# Substitutions in a minibinder against an HNH domain-containing protein

Target, an HNH domain-containing protein: MFSVVRPPAFPKSLTTSTKDYRAADVVEALQTIFFSKCYLCERKGISDVNIEHRDPHEGDLVKKYDWDNLFYSCVRCNGIKSNIHKDILDCCQSLDVAQAIELHCPIVNNDDHKVVVKVGNLGSNHEIESTIRLLDQCFNDTNTALKGISRHTLIKQIQRYQTKLLMIKDELLDDSLILTTSEKNLRIEKLKAMCDPEFPFSAFWKWYITRDVDLSKIVGNVF

Starting binder: SGLMIAIDAVLAKKNPDETVEEREERKAESPALAYELMAEMASAGGSTPAQRERLKQLIMVFFA

Backbone model:
Amino acid sequence: MFSVVRPPAFPKSLTTSTKDYRAADVVEALQTIFFSKCYLCERKGISDVNIEHRDPHEGDLVKKYDWDNLFYSCVRCNGIKSNIHKDILDCCQSLDVAQAIELHCPIVNNDDHKVVVKVGNLGSNHEIESTIRLLDQCFNDTNTALKGISRHTLIKQIQRYQTKLLMIKDELLDDSLILTTSEKNLRIEKLKAMCDPEFPFSAFWKWYITRDVDLSKIVGNVF
Amino acid sequence: SGLMIAIDAVLAKKNPDETVEEREERKAESPALAYELMAEMASAGGSTPAQRERLKQLIMVFFA
Repeated sequence: MFSVVRPPAFPKSLTTSTKDYRAADVVEALQTIFFSKCYLCERKGISDVNIEHRDPHEGDLVKKYDWDNLFYSCVRCNGIKSNIHKDILDCCQSLDVAQAIELHCPIVNNDDHKVVVKVGNLGSNHEIESTIRLLDQCFNDTNTALKGISRHTLIKQIQRYQTKLLMIKDELLDDSLILTTSEKNLRIEKLKAMCDPEFPFSAFWKWYITRDVDLSKIVGNVF
Repeated sequence: SGLMIAIDAVLAKKNPDETVEEREERKAESPALAYELMAEMASAGGSTPAQRERLKQLIMVFFA
């Protein structure tokens, strides 16, 4: 999960008597704010975009058209969240949601090797615990009746980026590999770019680097 | 500067309608420009926020 800034202006399609939260201007604004990533799983460049209500509206028209309640989501995560998961963290607020929730991708892609979702460095509260339960389902639910991509496909996409990180780590730590200062520095800048909120699955890379004895010293604080 | 103009041209080519050939050209140009920008930053003994953002965006082109 990653933090974003919601600008003060909001789409005109939410201000008329015929409000439309699925209008093109709403979708485009959310796409920009969330860097074209699902706000839950961080998958980027999604073709299956849904407008997600952080607080389920359940027929409440105020919640349904409240700009601050509209989020950029993939179909899988929207279906998992539904009206079941409530009181989740608001990634548009000042709390660093990436630091609040620790994430680790498994090396093995099967149903028995889970994405780890747990309390991070900010302690626990009701919203953090509620968000952990939701994200655990977003990454680990294997239900084939869900719309959108399968868990297997999601984990495969995360693991593609984990491979990139591990290759850079190997190159930085290999005593037999002679890197110039510029080549070493570019590799460090690649790791920093992986931690940027625009990067796919950025919270996973922040936590990998933070917990890794070698990379935490090379890169430093990523929060 | 000529370097910043070249970088901004590569970053401006990123669009949803780009061909496979245009995407590969952006990817091919980006590493050399990143090294040139890093060399300029090292020569100056520091970096500006604008240089840091452009370096990040160049890396996004060829690495992300």

All structures and binding outcomes described here were computed, not measured.

## Glu53→Lys and Phe63→Val

The first candidate combined Glu53→Lys with Phe63→Val, and its predicted affinity was far lower than that of the starting baseline. Binder Glu53 had sat near the like-charged target Glu198. Phe63 had packed against target Lys164, Ile168, Lys190, Met194 and Phe199, with a backbone hydrogen bond to Lys164. Losing that ring was a plausible cause, but the candidate could not be placed reliably and neither substitution was tested alone.

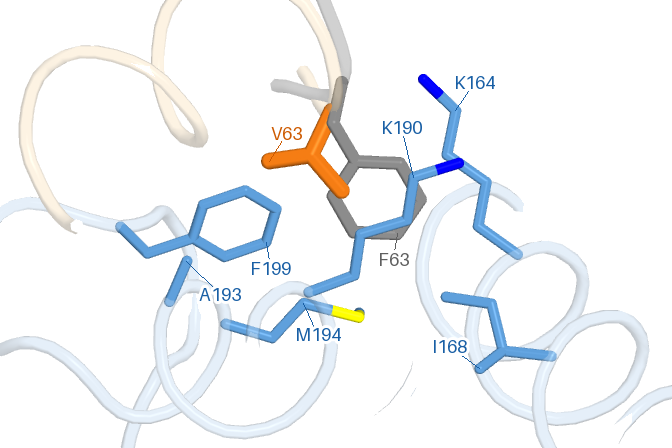
Phe63→Val is shown near target Lys164, Ile168, Met194 and Phe199, with the old side chain gray, the new one orange and target residues blue. These views use one predicted model apiece and draw its polar contacts as dashes; a bond that most other predictions lack is treated as absent in the text.

## Ala34→Ile and Tyr35→Arg

With Ala34→Ile and Tyr35→Arg, computed binding went down. Either residue at binder position 34 only grazed target Leu186. Tyr35 had rested on target Ser182, Glu183 and Leu186, whereas arginine found no lasting partner. Binder Ile59 and Phe62 also lost their packing on Leu186, suggesting that the pair loosened the fit around this leucine.

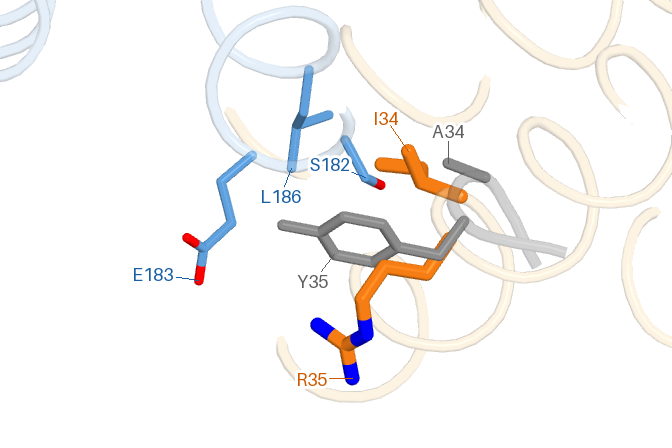
Ala34→Ile and Tyr35→Arg are shown with target Ser182, Glu183 and Leu186.

## Met60→Phe and Ala64→Glu

The candidate carrying Met60→Phe and Ala64→Glu was predicted to bind more tightly and became the baseline. Phe60 kept methionine's contacts with target loop residues Asp196, Glu198 and Phe199 and also reached Ala193. Binder position 64 traded packing on target Phe199 for glancing contact with Arg160 and Lys164. The ring may have filled its site better, though the two effects were not separated.

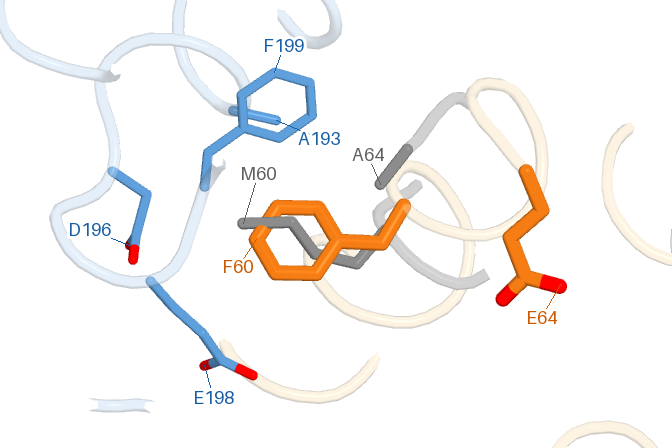
Met60→Phe and Ala64→Glu are shown with target Ala193, Asp196, Glu198 and Phe199.

## Phe62→Leu

Phe62→Leu was favored by the calculation and was carried forward. Phenylalanine had packed against target Leu186 and Lys190, while leucine only brushed Lys190 in this model. The contacts did not explain the gain.

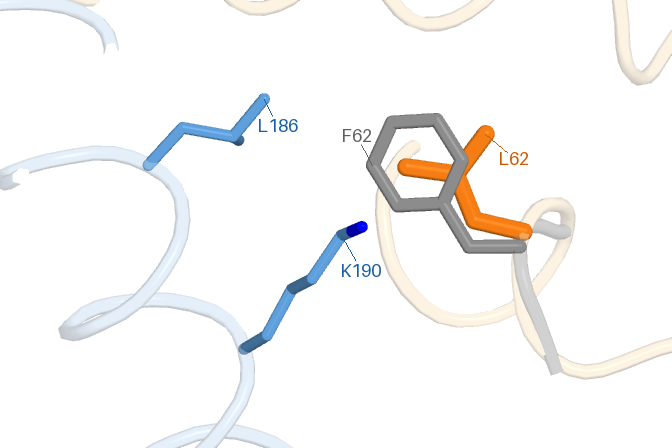
Phe62→Leu is shown with target Leu186 and Lys190.

## Lys56→Thr and Phe60→Val

Together, Lys56→Thr and Phe60→Val lowered predicted affinity sharply. Thr56 still lay against target Asp196 but lacked lysine's salt bridges to Asp196 and Glu198. Val60 scarcely reached target Glu198 and Phe199 and left Ala193 and Asp196. A new salt bridge between binder Arg52 and target Glu189 apparently could not offset these losses.

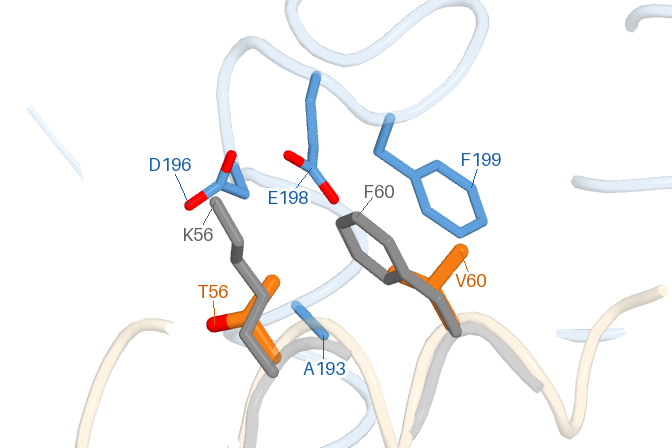
Lys56→Thr and Phe60→Val are shown with target Ala193, Asp196, Glu198 and Phe199.

## Pro31→Glu

Computed binding went up with Pro31→Glu, which joined the baseline. Proline, in the binder's second helix, had made no consistent target contact, whereas glutamate packed against target Leu186. Its methylene groups may have helped cover the leucine, and removing proline may also have suited the helix.

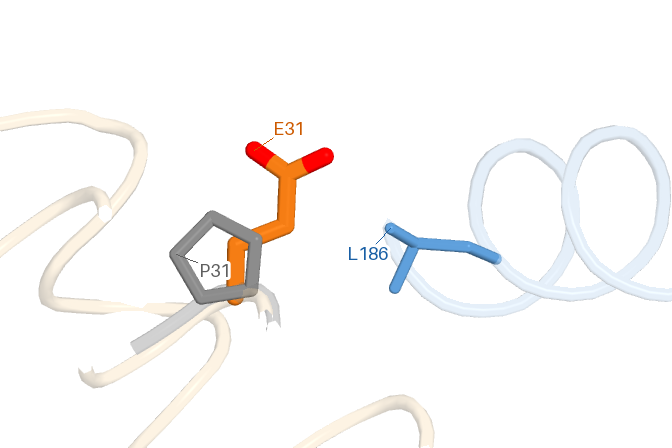
Pro31→Glu is shown with target Leu186.

## Phe60→Arg

Phe60→Arg was predicted to be harmful. Arginine formed salt bridges with target Asp196 and Glu198 but gave up the ring's packing on Ala193, Asp196 and Phe199. Binder Met38 also lost contact with target Glu189. Despite the nearby acids, packing seemed to matter more here than charge pairing.

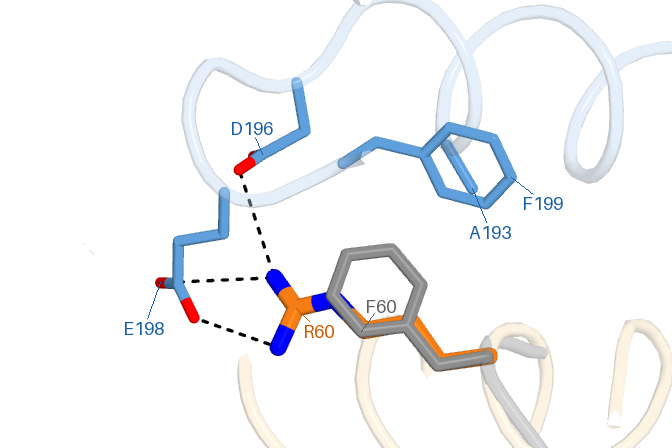
Phe60→Arg is shown with target Ala193, Asp196, Glu198 and Phe199.

## Gly2→Ser

Gly2→Ser left predicted affinity essentially unchanged and was not kept. Consistent with that, neither residue at this position in the binder's first helix held a contact with the target.

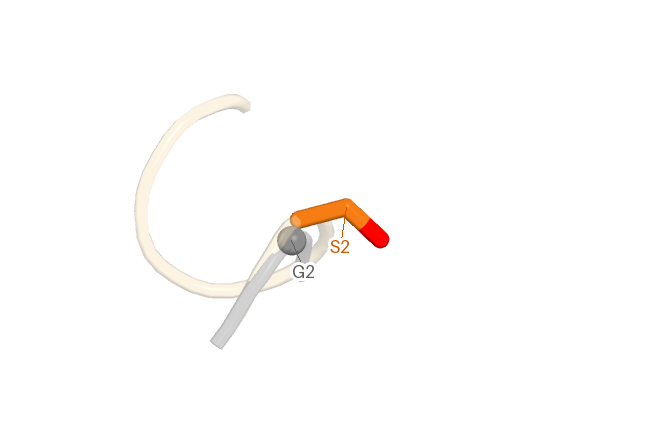
Gly2→Ser is shown with no target residue near enough to draw.

## Phe63→Glu

The calculation strongly disfavored Phe63→Glu. Glutamate kept packing on target Lys190 and Phe199 and made a salt bridge to Lys190, but lost Ile168, Met194 and Lys164, including the backbone hydrogen bond. Binder Met38 also came off target Glu189. A charged group was probably a poor replacement for a ring in this largely hydrophobic pocket.

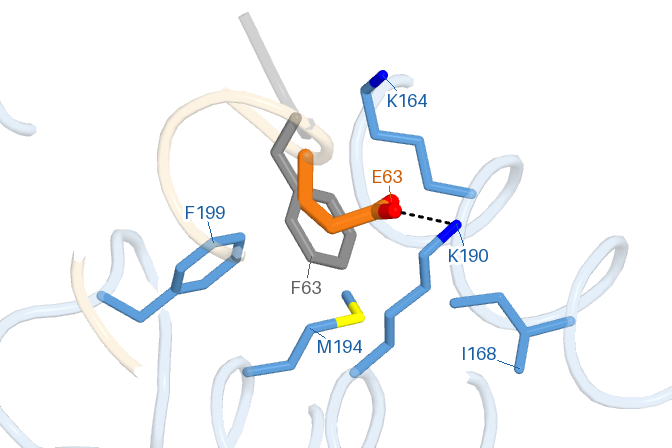
Phe63→Glu is shown with target Lys164, Ile168, Lys190, Met194 and Phe199.

## Leu55→Lys and Glu64→Lys

The candidate with Leu55→Lys and Glu64→Lys was predicted to bind much more weakly. Leu55 had leaned on target Glu189, and Glu64 had lightly touched target Lys164. Lost packing or repulsion from Lys164 could have contributed, but no dependable model of the complex emerged to support either idea.

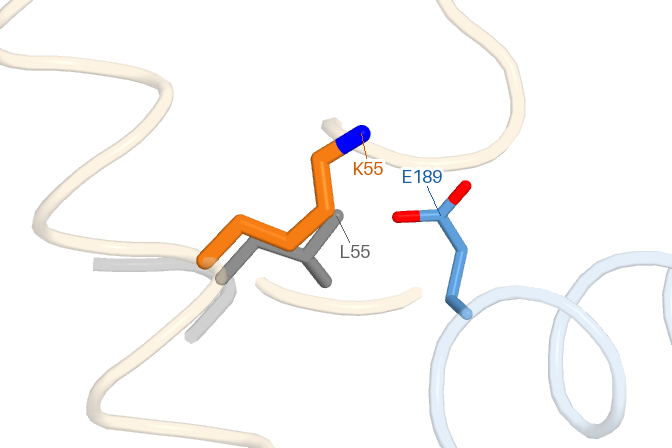
Leu55→Lys is shown with target Glu189.

## Ile59→Asn

Computed binding fell steeply with Ile59→Asn. Isoleucine had nestled among Leu186, Glu189, Lys190 and Ala193 on a target helix, and the candidate's binding position was uncertain. A polar amide was probably ill suited to this surface, where even charged residues offer hydrocarbon stems for packing.

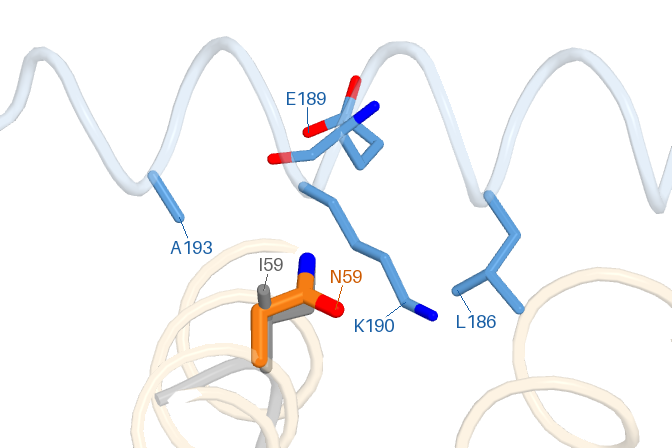
Ile59→Asn is shown with target Leu186, Glu189, Lys190 and Ala193.

## Phe63→Arg

Predicted affinity was far lower with Phe63→Arg. No trustworthy bound arrangement was found, so arginine's contacts were unknown. The pocket that had held the ring, lined by target Ile168, Met194 and Phe199 and flanked by Lys164 and Lys190, seemed to suit neither a positive charge nor a negative one.

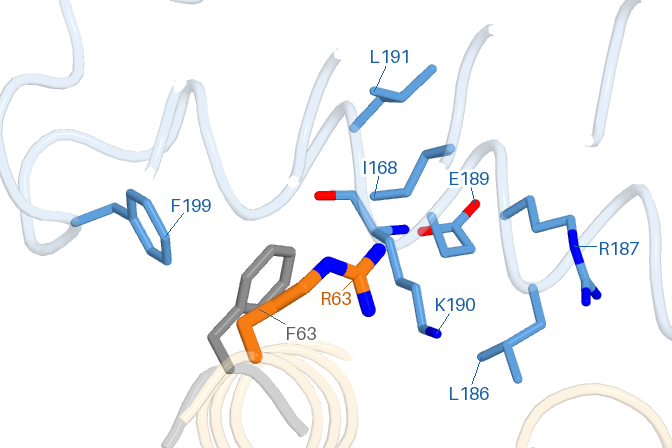
Phe63→Arg is laid onto the earlier design's pose, near target Ile168, Lys190 and Phe199.

## Glu31→Gln and Ile59→Thr

Pairing Glu31→Gln with Ile59→Thr was predicted to weaken binding. Gln31 preserved the contact with target Leu186. Thr59 kept target Lys190 and Ala193 but lost Leu186 and Glu189. Elsewhere, binder Leu62 gained packing on target Leu186, and binder Met38 lost target Glu189. The smaller, more polar threonine was the likelier cause, in line with the asparagine result, but it was not tested alone.

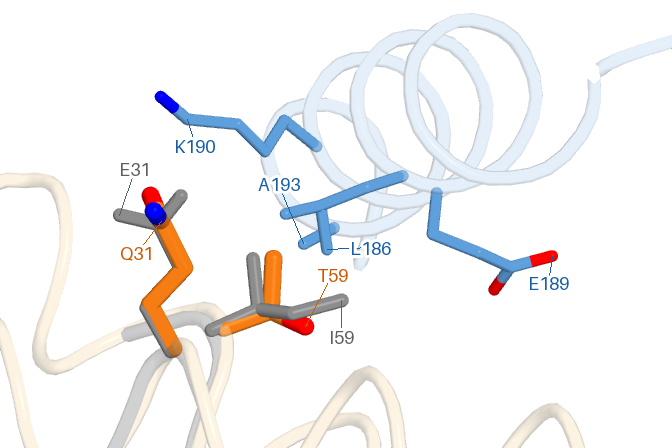
Glu31→Gln and Ile59→Thr are shown with target Leu186, Glu189, Lys190 and Ala193.

## Phe60→Tyr

Phe60→Tyr was disfavored by the calculation. Tyrosine retained packing on target Ala193, Glu198 and Phe199, but not on Asp196. The added hydroxyl may have shifted the ring or been costly to shield from water.

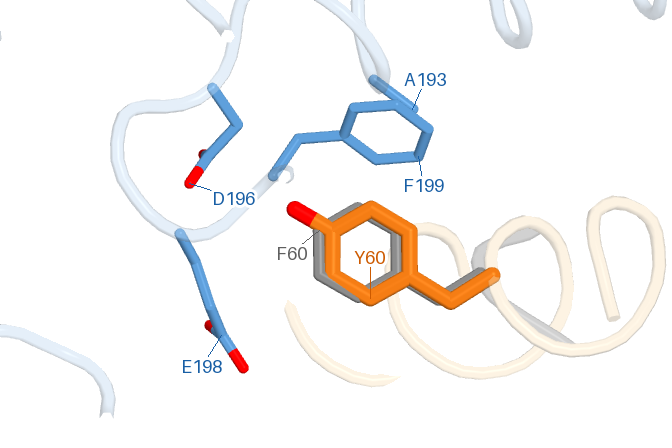
Phe60→Tyr is shown with target Ala193, Asp196, Glu198 and Phe199.

## Phe60→Lys

Phe60→Lys was predicted to be very harmful. Lysine made salt bridges to target Asp196 and Glu198 but kept none of the ring's packing, and binder Met38 again lost target Glu189. Arginine had retained some packing and cost less, supporting the inference that this position needed close surface contact.

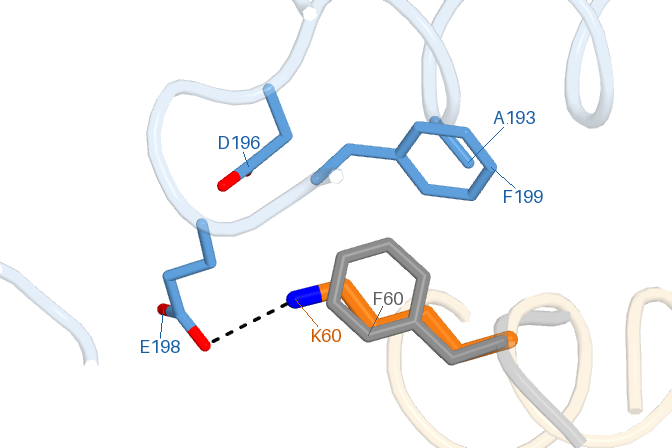
Phe60→Lys is shown with target Ala193, Asp196, Glu198 and Phe199.

## Glu31→Tyr and Phe60→Ala

With Glu31→Tyr and Phe60→Ala, computed binding dropped far below the baseline. The complex could not be modelled with confidence. Alanine was presumably too short to span target Ala193, Asp196, Glu198 and Phe199 as the ring had, although replacing Glu31 beside target Leu186 may also have mattered.

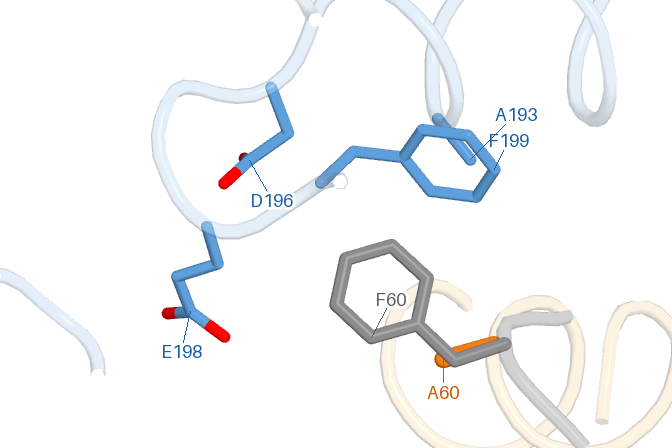
Phe60→Ala is shown with target Ala193, Asp196, Glu198 and Phe199.

## Leu55→Tyr and Gln57→Glu

Leu55→Tyr with Gln57→Glu gave much lower predicted affinity. Tyr55 still packed on target Glu189, but binder Met38 and Ile59 no longer did, and Ile59 also left target Leu186. Glu57 lost glutamine's faint contact with target Glu198. Crowding by tyrosine and repulsion between the glutamates were both possible causes.

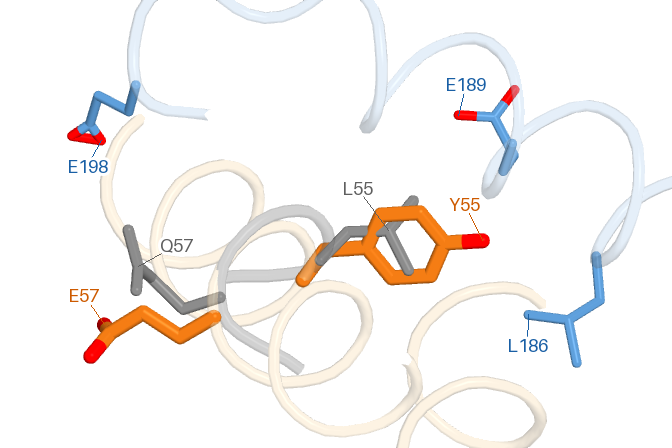
Leu55→Tyr and Gln57→Glu are shown with target Leu186, Glu189 and Glu198.

## Pro31→Glu, Met60→Phe, Phe62→Leu and Ala64→Glu

The best design overall carried Pro31→Glu, Met60→Phe, Phe62→Leu and Ala64→Glu. It was predicted to bind far more tightly than the start, and its interface was modelled with confidence.

Final binder: SGLMIAIDAVLAKKNPDETVEEREERKAESEALAYELMAEMASAGGSTPAQRERLKQLIFVLFE

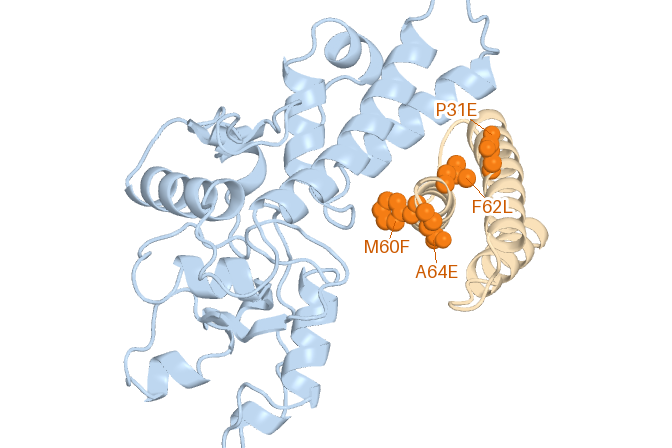
The whole final complex is shown with the target pale blue, the binder pale orange and side chains that differ from the start as orange spheres.

## What this target wants from a binder

The predictions favored a hydrophobic face on the binder's third helix. Ile59 lay against the target helix from Leu186 to Ala193, Phe60 reached from target Ala193 to the loop bearing Phe199, and Phe63 occupied the pocket around target Ile168 and Met194. Leucine was preferred to phenylalanine at binder position 62, where it rested on target Lys190 in the final model.

Around that core, the favored design covered target Leu186 with Glu31, Tyr35 and Met38 from its second helix. It also kept Leu55 against target Glu189, and Lys56 paired with target Asp196 and Glu198. The evidence for an aromatic residue at 35, an aliphatic one at 55 and a positive one at 56 came only from paired substitutions, and Met38 was never varied.

The calculations argued against smaller polar residues at binder position 59, positive charge or an added hydroxyl at 60, and either charge at 63. Small side chains at 60 and 63 also fared badly, though always alongside another substitution. At both positions, new salt bridges did not make up for the predicted cost of losing phenylalanine's packing.